The starting design is a nanobody that lies along a strand and a proline-rich loop of its target, a phage protein from Bifidobacterium. All structures and binding outcomes here are computed predictions, not measurements.

Target sequence: MSTKPTDETRRIVQRRDRYRCAICDRETGSHWSGDSIHHREPRSHPFDRLHQPENLLQLCGSGTTGCHGWVHAHPARAYRLGYLVHTGKDPATIPVYYRTGGWQQLNKDGTRHPCPPPEDLPAHIDIKKGDQ

Starting design: QVQLQESGGGLVQPGGSLRLSCAASGFTFSRNYMYWVRQAPEKGLEWVSTIDYRDGSTYYKESVKGRFTVSRDNAKNTLYLQMNSLKPEDAAQYYCATVVKFRGRRPTYYRGQGTQVTVSS

Backbone model:
Amino acid sequence: MSTKPTDETRRIVQRRDRYRCAICDRETGSHWSGDSIHHREPRSHPFDRLHQPENLLQLCGSGTTGCHGWVHAHPARAYRLGYLVHTGKDPATIPVYYRTGGWQQLNKDGTRHPCPPPEDLPAHIDIKKGDQ
Amino acid sequence: QVQLQESGGGLVQPGGSLRLSCAASGFTFSRNYMYWVRQAPEKGLEWVSTIDYRDGSTYYKESVKGRFTVSRDNAKNTLYLQMNSLKPEDAAQYYCATVVKFRGRRPTYYRGQGTQVTVSS
Repeated sequence: MSTKPTDETRRIVQRRDRYRCAICDRETGSHWSGDSIHHREPRSHPFDRLHQPENLLQLCGSGTTGCHGWVHAHPARAYRLGYLVHTGKDPATIPVYYRTGGWQQLNKDGTRHPCPPPEDLPAHIDIKKGDQ
Repeated sequence: QVQLQESGGGLVQPGGSLRLSCAASGFTFSRNYMYWVRQAPEKGLEWVSTIDYRDGSTYYKESVKGRFTVSRDNAKNTLYLQMNSLKPEDAAQYYCATVVKFRGRRPTYYRGQGTQVTVSS
């Protein structure tokens, strides 16, 4: 099993996410700590589509900095907003909240489409509100 | 006030067809994504289809792809779902839905009352 996405898959994800962080909408390359491709379902539990576009998000920062770091520091909220996906779930079926564009499902072909909010969540989310 | 009214549900045999309609009012229909969602007994709401108002692109839950077709008529403010090759697992209450942003308000999710689709063996 490969340890990282292919260059082609990374380019597909970057284009799908319009070269912007899904959480803060900052342009790639503008964050002091860079940007990264985040795995929604973790690499520690490999599965066939681990490195495919529906499991991947463009975020600013690294695993400890920026919005990528924020996701790992706030797992409960990250699961609710789709930035993390529980082991065994299909990432293509779990909505993700984008700062620009709202609720989206990530298609297996590397595109995305708007979808309704998950049950019990509003259409508009203040992503980092409530994290002190 | 946003109103969404579904119709066209009913009882059909497996393999049969139905066409659902959703009459919309109270918002600018032609400038909003429209969704179909469904709910079977003892289950949560399940997304079925999206139609993009900008370019007409359509998206489907994998299990209905090739059998269901979403469309819209902006002149009639009406959303449609053509359901072919119906299966027992498609039986559910079907709702149309949208997210509307009114000036000075946050984007808000609206869903109609639904129409029942029953598939008998």

Numbering runs sequentially along each chain, not by an antibody scheme. Binder Y33, Y35, W47 and Y59 gather around target residues H113 to P116, and binder T50 hydrogen-bonds to the backbone of target P114. In the binder's CDR3 loop, Y109 rests on target P116 and P117, V99 on A123 and P107 on H124, while R106 meets target H124 and forms a salt bridge with D126.

## Design 1

Problem: Is P107F/T108Y a gain, a loss or a wash?

Solution: A predicted loss. Binder position 107 trades target H124 for Y97, W103 and I127, and binder Y108 settles against target A123. Binder V99 loses A123 and other contacts rearrange, so the new aromatic packing may not repay what it disturbs. The start remains the working design.

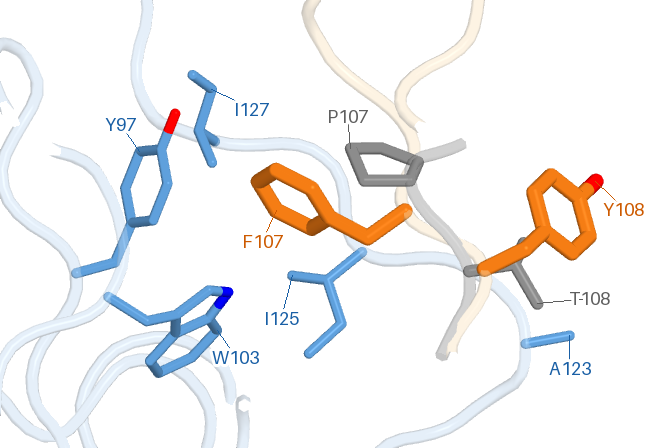
P107F/T108Y near target Y97, W103, A123 and I127, with the old binder overlaid on the new pose (old side chains gray, new orange, target blue). The close-ups each come from a single predicted structure, whose polar contacts are dashed; the text follows the consensus of the predictions, so the two can differ.

## Design 2

Problem: Does Y33G/V99T make the nanobody bind better?

Solution: Yes, predicted binding goes up, and both edits enter the working design. Glycine gives up the ring that touched target P114, while threonine, similar in shape to valine but polar, stays against target A123. These contacts do not explain the gain.

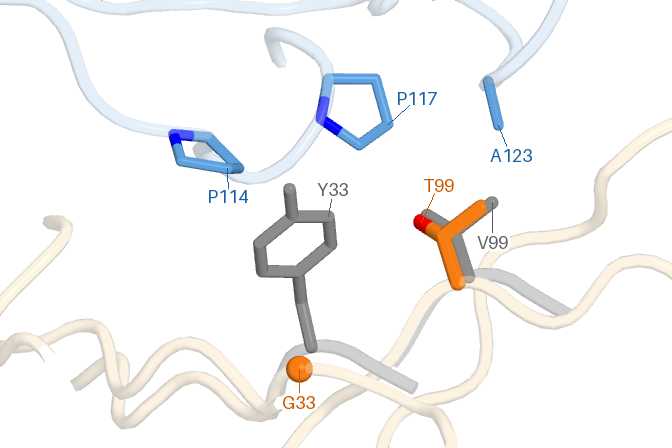
Y33G/V99T beside target P114, P117 and A123.

## Design 3

Problem: Would the nanobody bind its target worse or better with Y35L/R54Y?

Solution: Far worse, by prediction, with no reliable pose. Binder Y35 spanned target P114, C115 and P116, whereas R54 had no lasting contact. Losing the flat ring against the prolines is the likelier cause. Neither edit is kept.

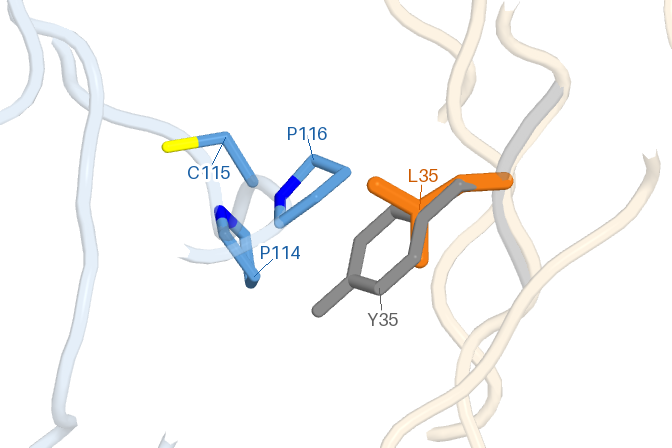
Y35L overlaid on the earlier pose, with target P114, C115 and P116.

## Design 4

Problem: Should we expect R31L/T108Y/Y109M to boost binding?

Solution: No, expect a steep decline. Binder R31 had no regular partner, T108 grazed target A123, and Y109 covered target P116 and P117. The variant cannot be placed with confidence, leaving the cause open. The working design stands.

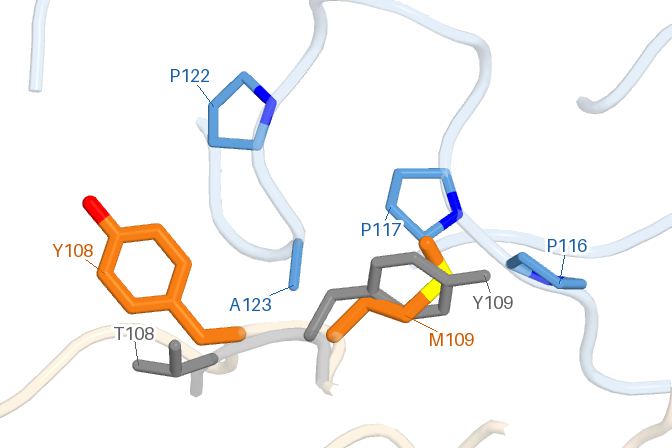
T108Y/Y109M overlaid on the earlier pose, with target P116, P117, P122 and A123.

## Design 5

Problem: R106Y/T108Y: gain, loss or wash?

Solution: A large predicted loss, so both edits are dropped. Binder R106 lay against target H124, with T108 brushing target A123. Two added rings might crowd CDR3, but there is no dependable pose to confirm that.

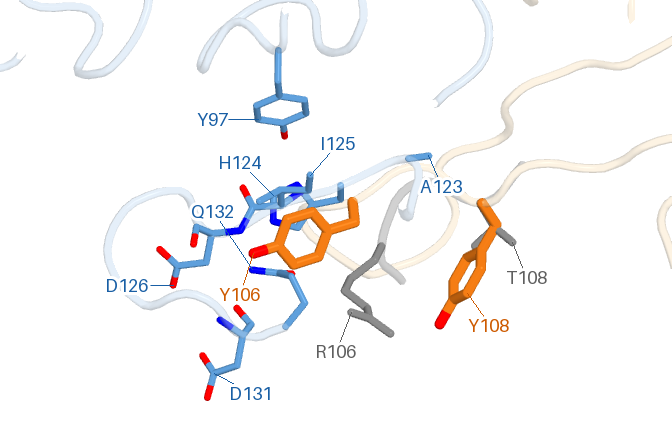
R106Y/T108Y overlaid on the earlier pose, with target A123, H124 and D126.

## Design 6

Problem: Does P107S/T108Y/Y109M improve binding?

Solution: Yes, modelled binding rises, and all three edits carry forward. Binder position 107 exchanges packing on target H124 for a backbone-to-backbone hydrogen bond with A123. Binder Y108 covers target D120, L121 and P122, where threonine only skimmed A123. Binder M109 retains target P116 and P117 and adds E119.

Design 4 shared T108Y/Y109M, so replacing proline may be what lets the loop fit: serine is more flexible and has a backbone NH. That design also carried R31L, however, so the comparison is imperfect.

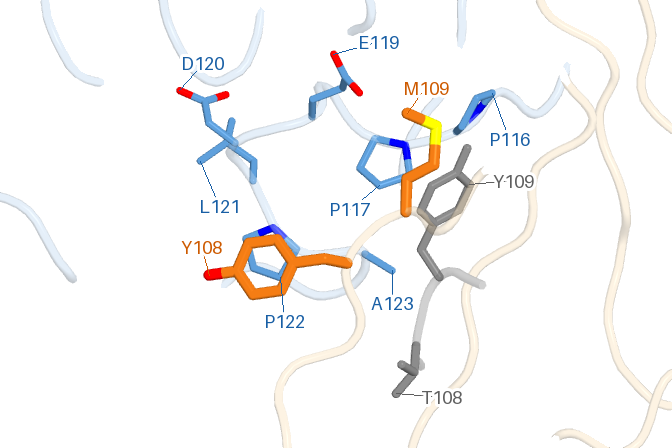
T108Y/Y109M beside target P116, P117 and E119 to A123.

## Design 7

Problem: Would G33Y/Y59W weaken binding or strengthen it?

Solution: Strengthen it, by prediction, and both edits join the working design. Restored binder Y33 touches target P114 again, and W59 keeps tyrosine's contacts with target H113 and P114 using a broader ring. More aromatic surface around P114 plausibly helps, though neither edit is tested alone.

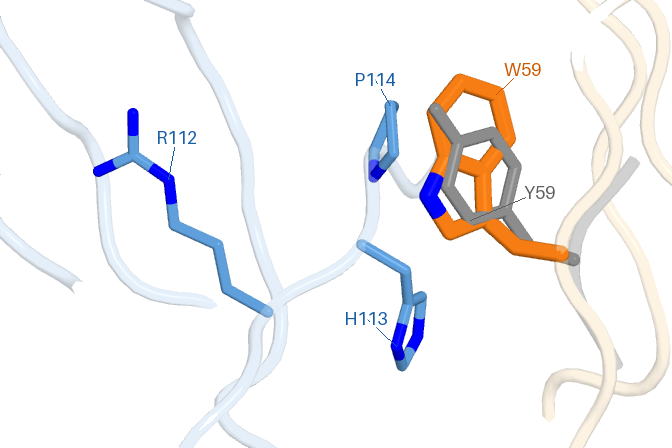
Y59W beside target R112, H113 and P114.

## Design 8

Problem: Is Y35S/T99V likely to boost binding?

Solution: No, expect a sharp fall. Binder S35 keeps target P116 but loses C115, and V99 keeps target A123 but loses P117. The pose shifts, breaking binder S107's backbone hydrogen bond. Serine may be too small to brace the target loop, although T99V could contribute. Both are discarded.

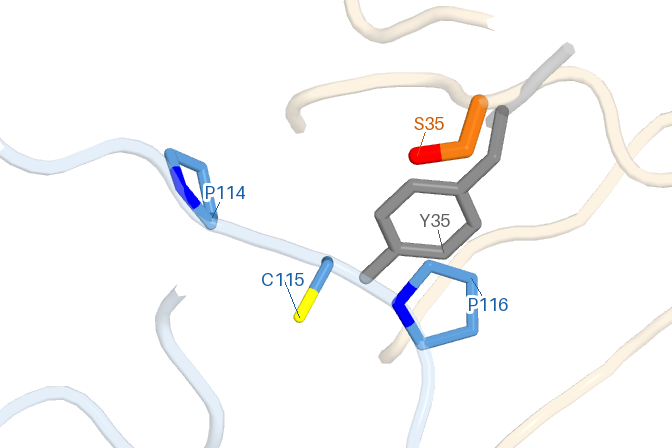
Y35S beside target P114, C115 and P116.

## Design 9

Problem: Is T50Q/S107D/Y108P a gain, a loss or a wash?

Solution: A heavy predicted loss, with no trustworthy pose. Binder T50 and S107 were hydrogen-bonded to the target backbone, and Y108 covered target D120 to P122. Longer glutamine, aspartate near an acidic loop and rigid proline could each interfere. None is kept.

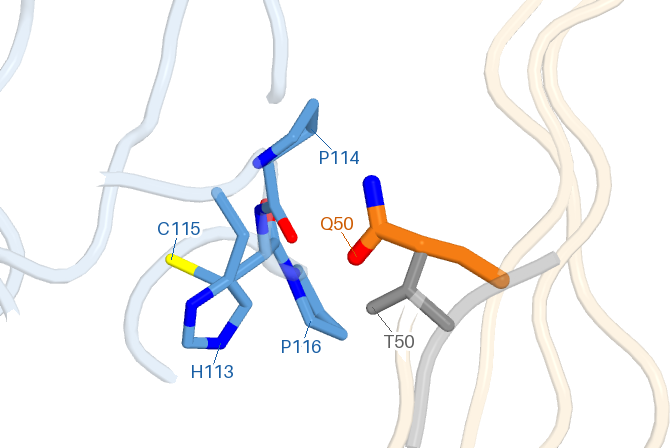
T50Q beside target H113 to P116.

## Design 10

Problem: Does S107W/M109E make the nanobody bind better?

Solution: No, computed binding is far worse, and the pose is uncertain. Tryptophan may crowd the spot where binder S107 bonded to target A123. Glutamate puts a negative charge where M109 touched target P116, P117 and E119, possibly repelling E119. The working design is unchanged.

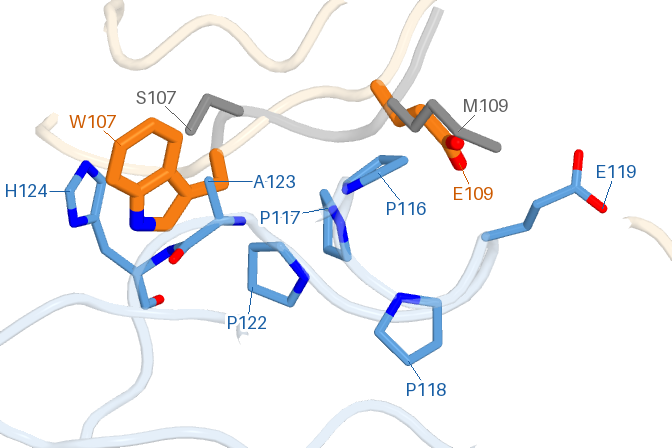
S107W/M109E overlaid on the earlier pose, with target P116, P117, E119 and A123.

## Design 11

Problem: Would Y35F/W59R leave the nanobody worse at binding the target, or better?

Solution: Much worse in the prediction, so neither edit stays. The nanobody sits elsewhere: its residue 35 leaves target C115 and P116 for S30, H31 and W32. Binder position 59, formerly on target H113 and P114, now brings a positive charge near target R26. Either the lost hydroxyl or the swap of ring for charge could disfavor the original site.

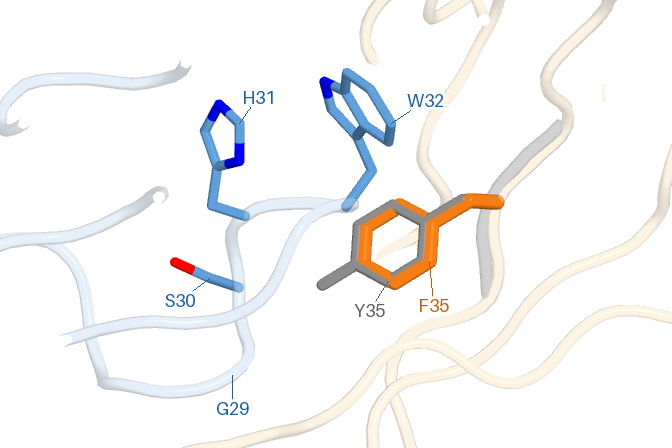
Y35F near target S30, H31 and W32, with the old binder overlaid on the new pose.

## Design 12

Problem: Should we expect a boost from W59Y/S107A/M109Y?

Solution: No, expect a large decline. The edits shrink the ring on target H113 and P114, remove a hydroxyl near A123 and stiffen the side chain meeting P116, P117 and E119. Alanine could still form a backbone bond, and without a credible pose the cause is unresolved. All three are dropped.

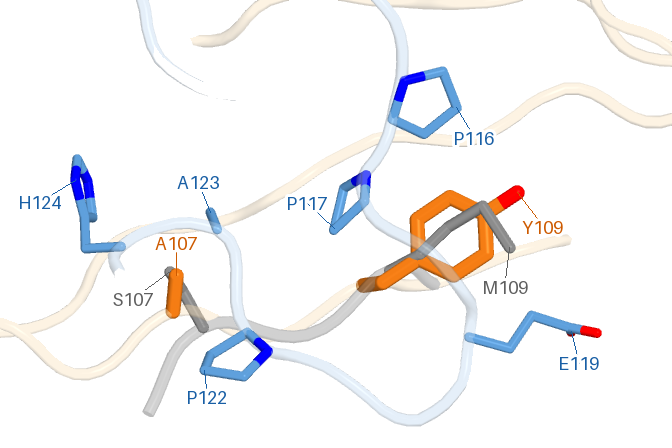
S107A/M109Y overlaid on the earlier pose, with target P116, P117, E119 and A123.

## Design 13

Problem: W59S/T99S/Y108F: gain, loss or wash?

Solution: A major predicted loss, in a different pose. Binder position 59 leaves target H113 and P114 and merely brushes H124. Binder 108 leaves target D120 to P122 and grazes H113. Binder 99 trades target P117 and A123 for a hydrogen bond to the P114 backbone, apparently poor compensation for the lost aromatic packing. The working design stands.

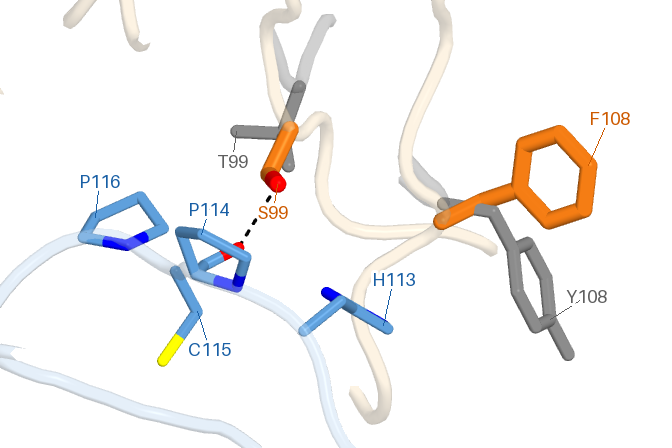
T99S/Y108F near target H113 to P116, with the old binder overlaid on the new pose.

## Design 14

Problem: Does T50V/T99W improve binding?

Solution: No, predicted binding drops steeply, and no convincing pose emerges. Valine lacks the hydroxyl that binder T50 can offer the backbone of target P114. Tryptophan may overfill T99's space by target P117 and A123. Neither is kept.

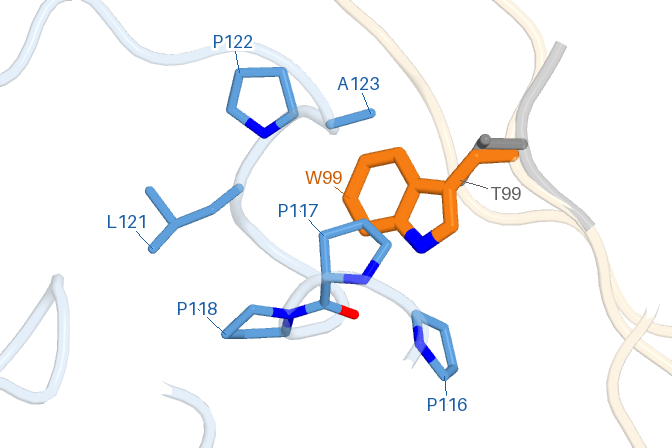
T99W overlaid on the earlier pose, with target P117, L121 and A123.

## Design 15

Problem: Would Y35M/M109V weaken binding or strengthen it?

Solution: The pair is predicted to weaken it greatly, leaving the pose unsettled. Methionine lacks the flat face binder Y35 laid on target C115 and P116, and valine may be too short to span target P116, P117 and E119. Both are set aside.

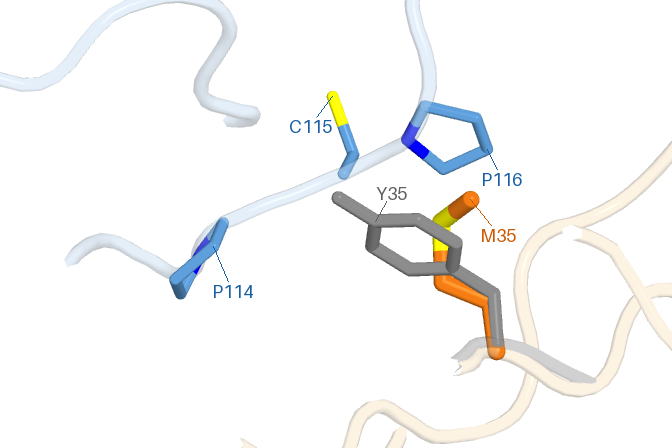
Y35M overlaid on the earlier pose, with target P114, C115 and P116.

## Design 16

Problem: Is T50H/Y108F likely to boost binding?

Solution: No, expect a severe decline. Histidine may not fit where binder T50 bonded to target P114, and phenylalanine removes the hydroxyl from the ring on target D120 to P122. No firm pose separates these effects, and neither edit stays.

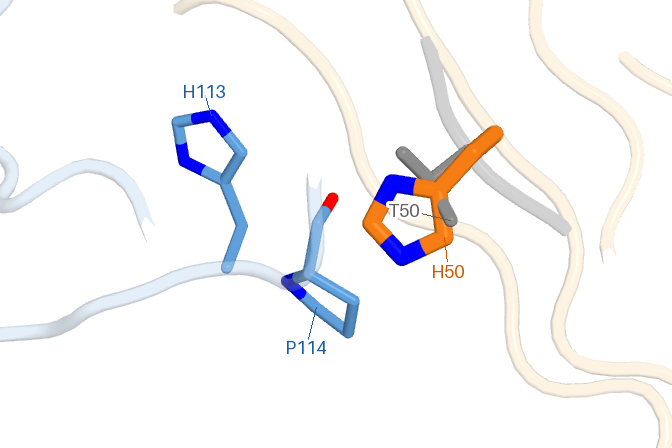
T50H overlaid on the earlier pose, with target H113 and P114.

## Design 17

Problem: Is Y35E/R106L a gain, a loss or a wash?

Solution: A large predicted loss, without a reliable pose. Glutamate probably suits the nonpolar target C115 and P116 less well than tyrosine, though binder R106's contact with target P122 is also at stake. Both edits are dropped.

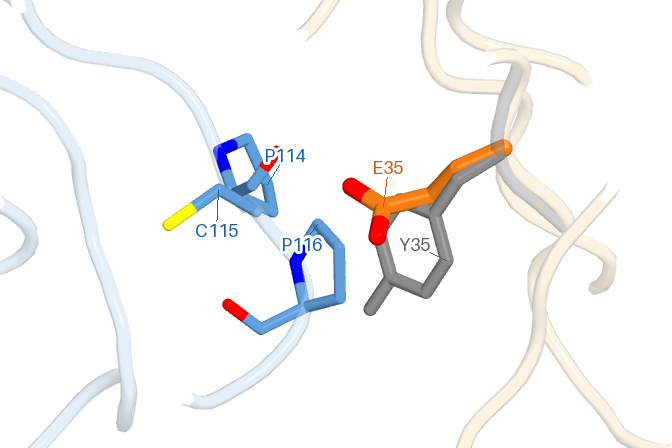
Y35E overlaid on the earlier pose, with target P114, C115 and P116.

## What this target wants

Design 7 is the best overall, with a confidently modelled interface and far better predicted binding than the start. Its net edits are Y59W/V99T/P107S/T108Y/Y109M.

Final design: QVQLQESGGGLVQPGGSLRLSCAASGFTFSRNYMYWVRQAPEKGLEWVSTIDYRDGSTWYKESVKGRFTVSRDNAKNTLYLQMNSLKPEDAAQYYCATTVKFRGRRSYMYRGQGTQVTVSS

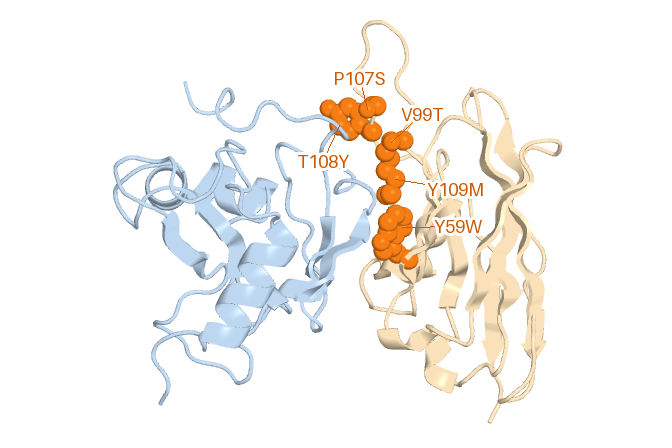
The final complex, with the target pale blue, the binder pale orange and side chains that differ from the start as orange spheres.

The predictions favor aromatic binder residues around target H113 to P116: Y33, Y35, W47 and W59, with small, polar T50 bonding to the P114 backbone. Y33 appears negotiable, since one improvement came without it.

In CDR3, they favor compact T99 against target P117 and A123, flexible S107 pairing with the A123 backbone, aromatic Y108 across D120 to P122, and long, uncharged M109 reaching from P116 to E119. Binder R106 touches target P122, while framework L45 and R111 meet target E119, the latter through a salt bridge.

They disfavor replacing binder Y35 or T50, putting tryptophan at 99 or a large ring at 107, and bringing acidic side chains toward the target's acidic loop. Every design combines edits, so these preferences for single positions remain inferences.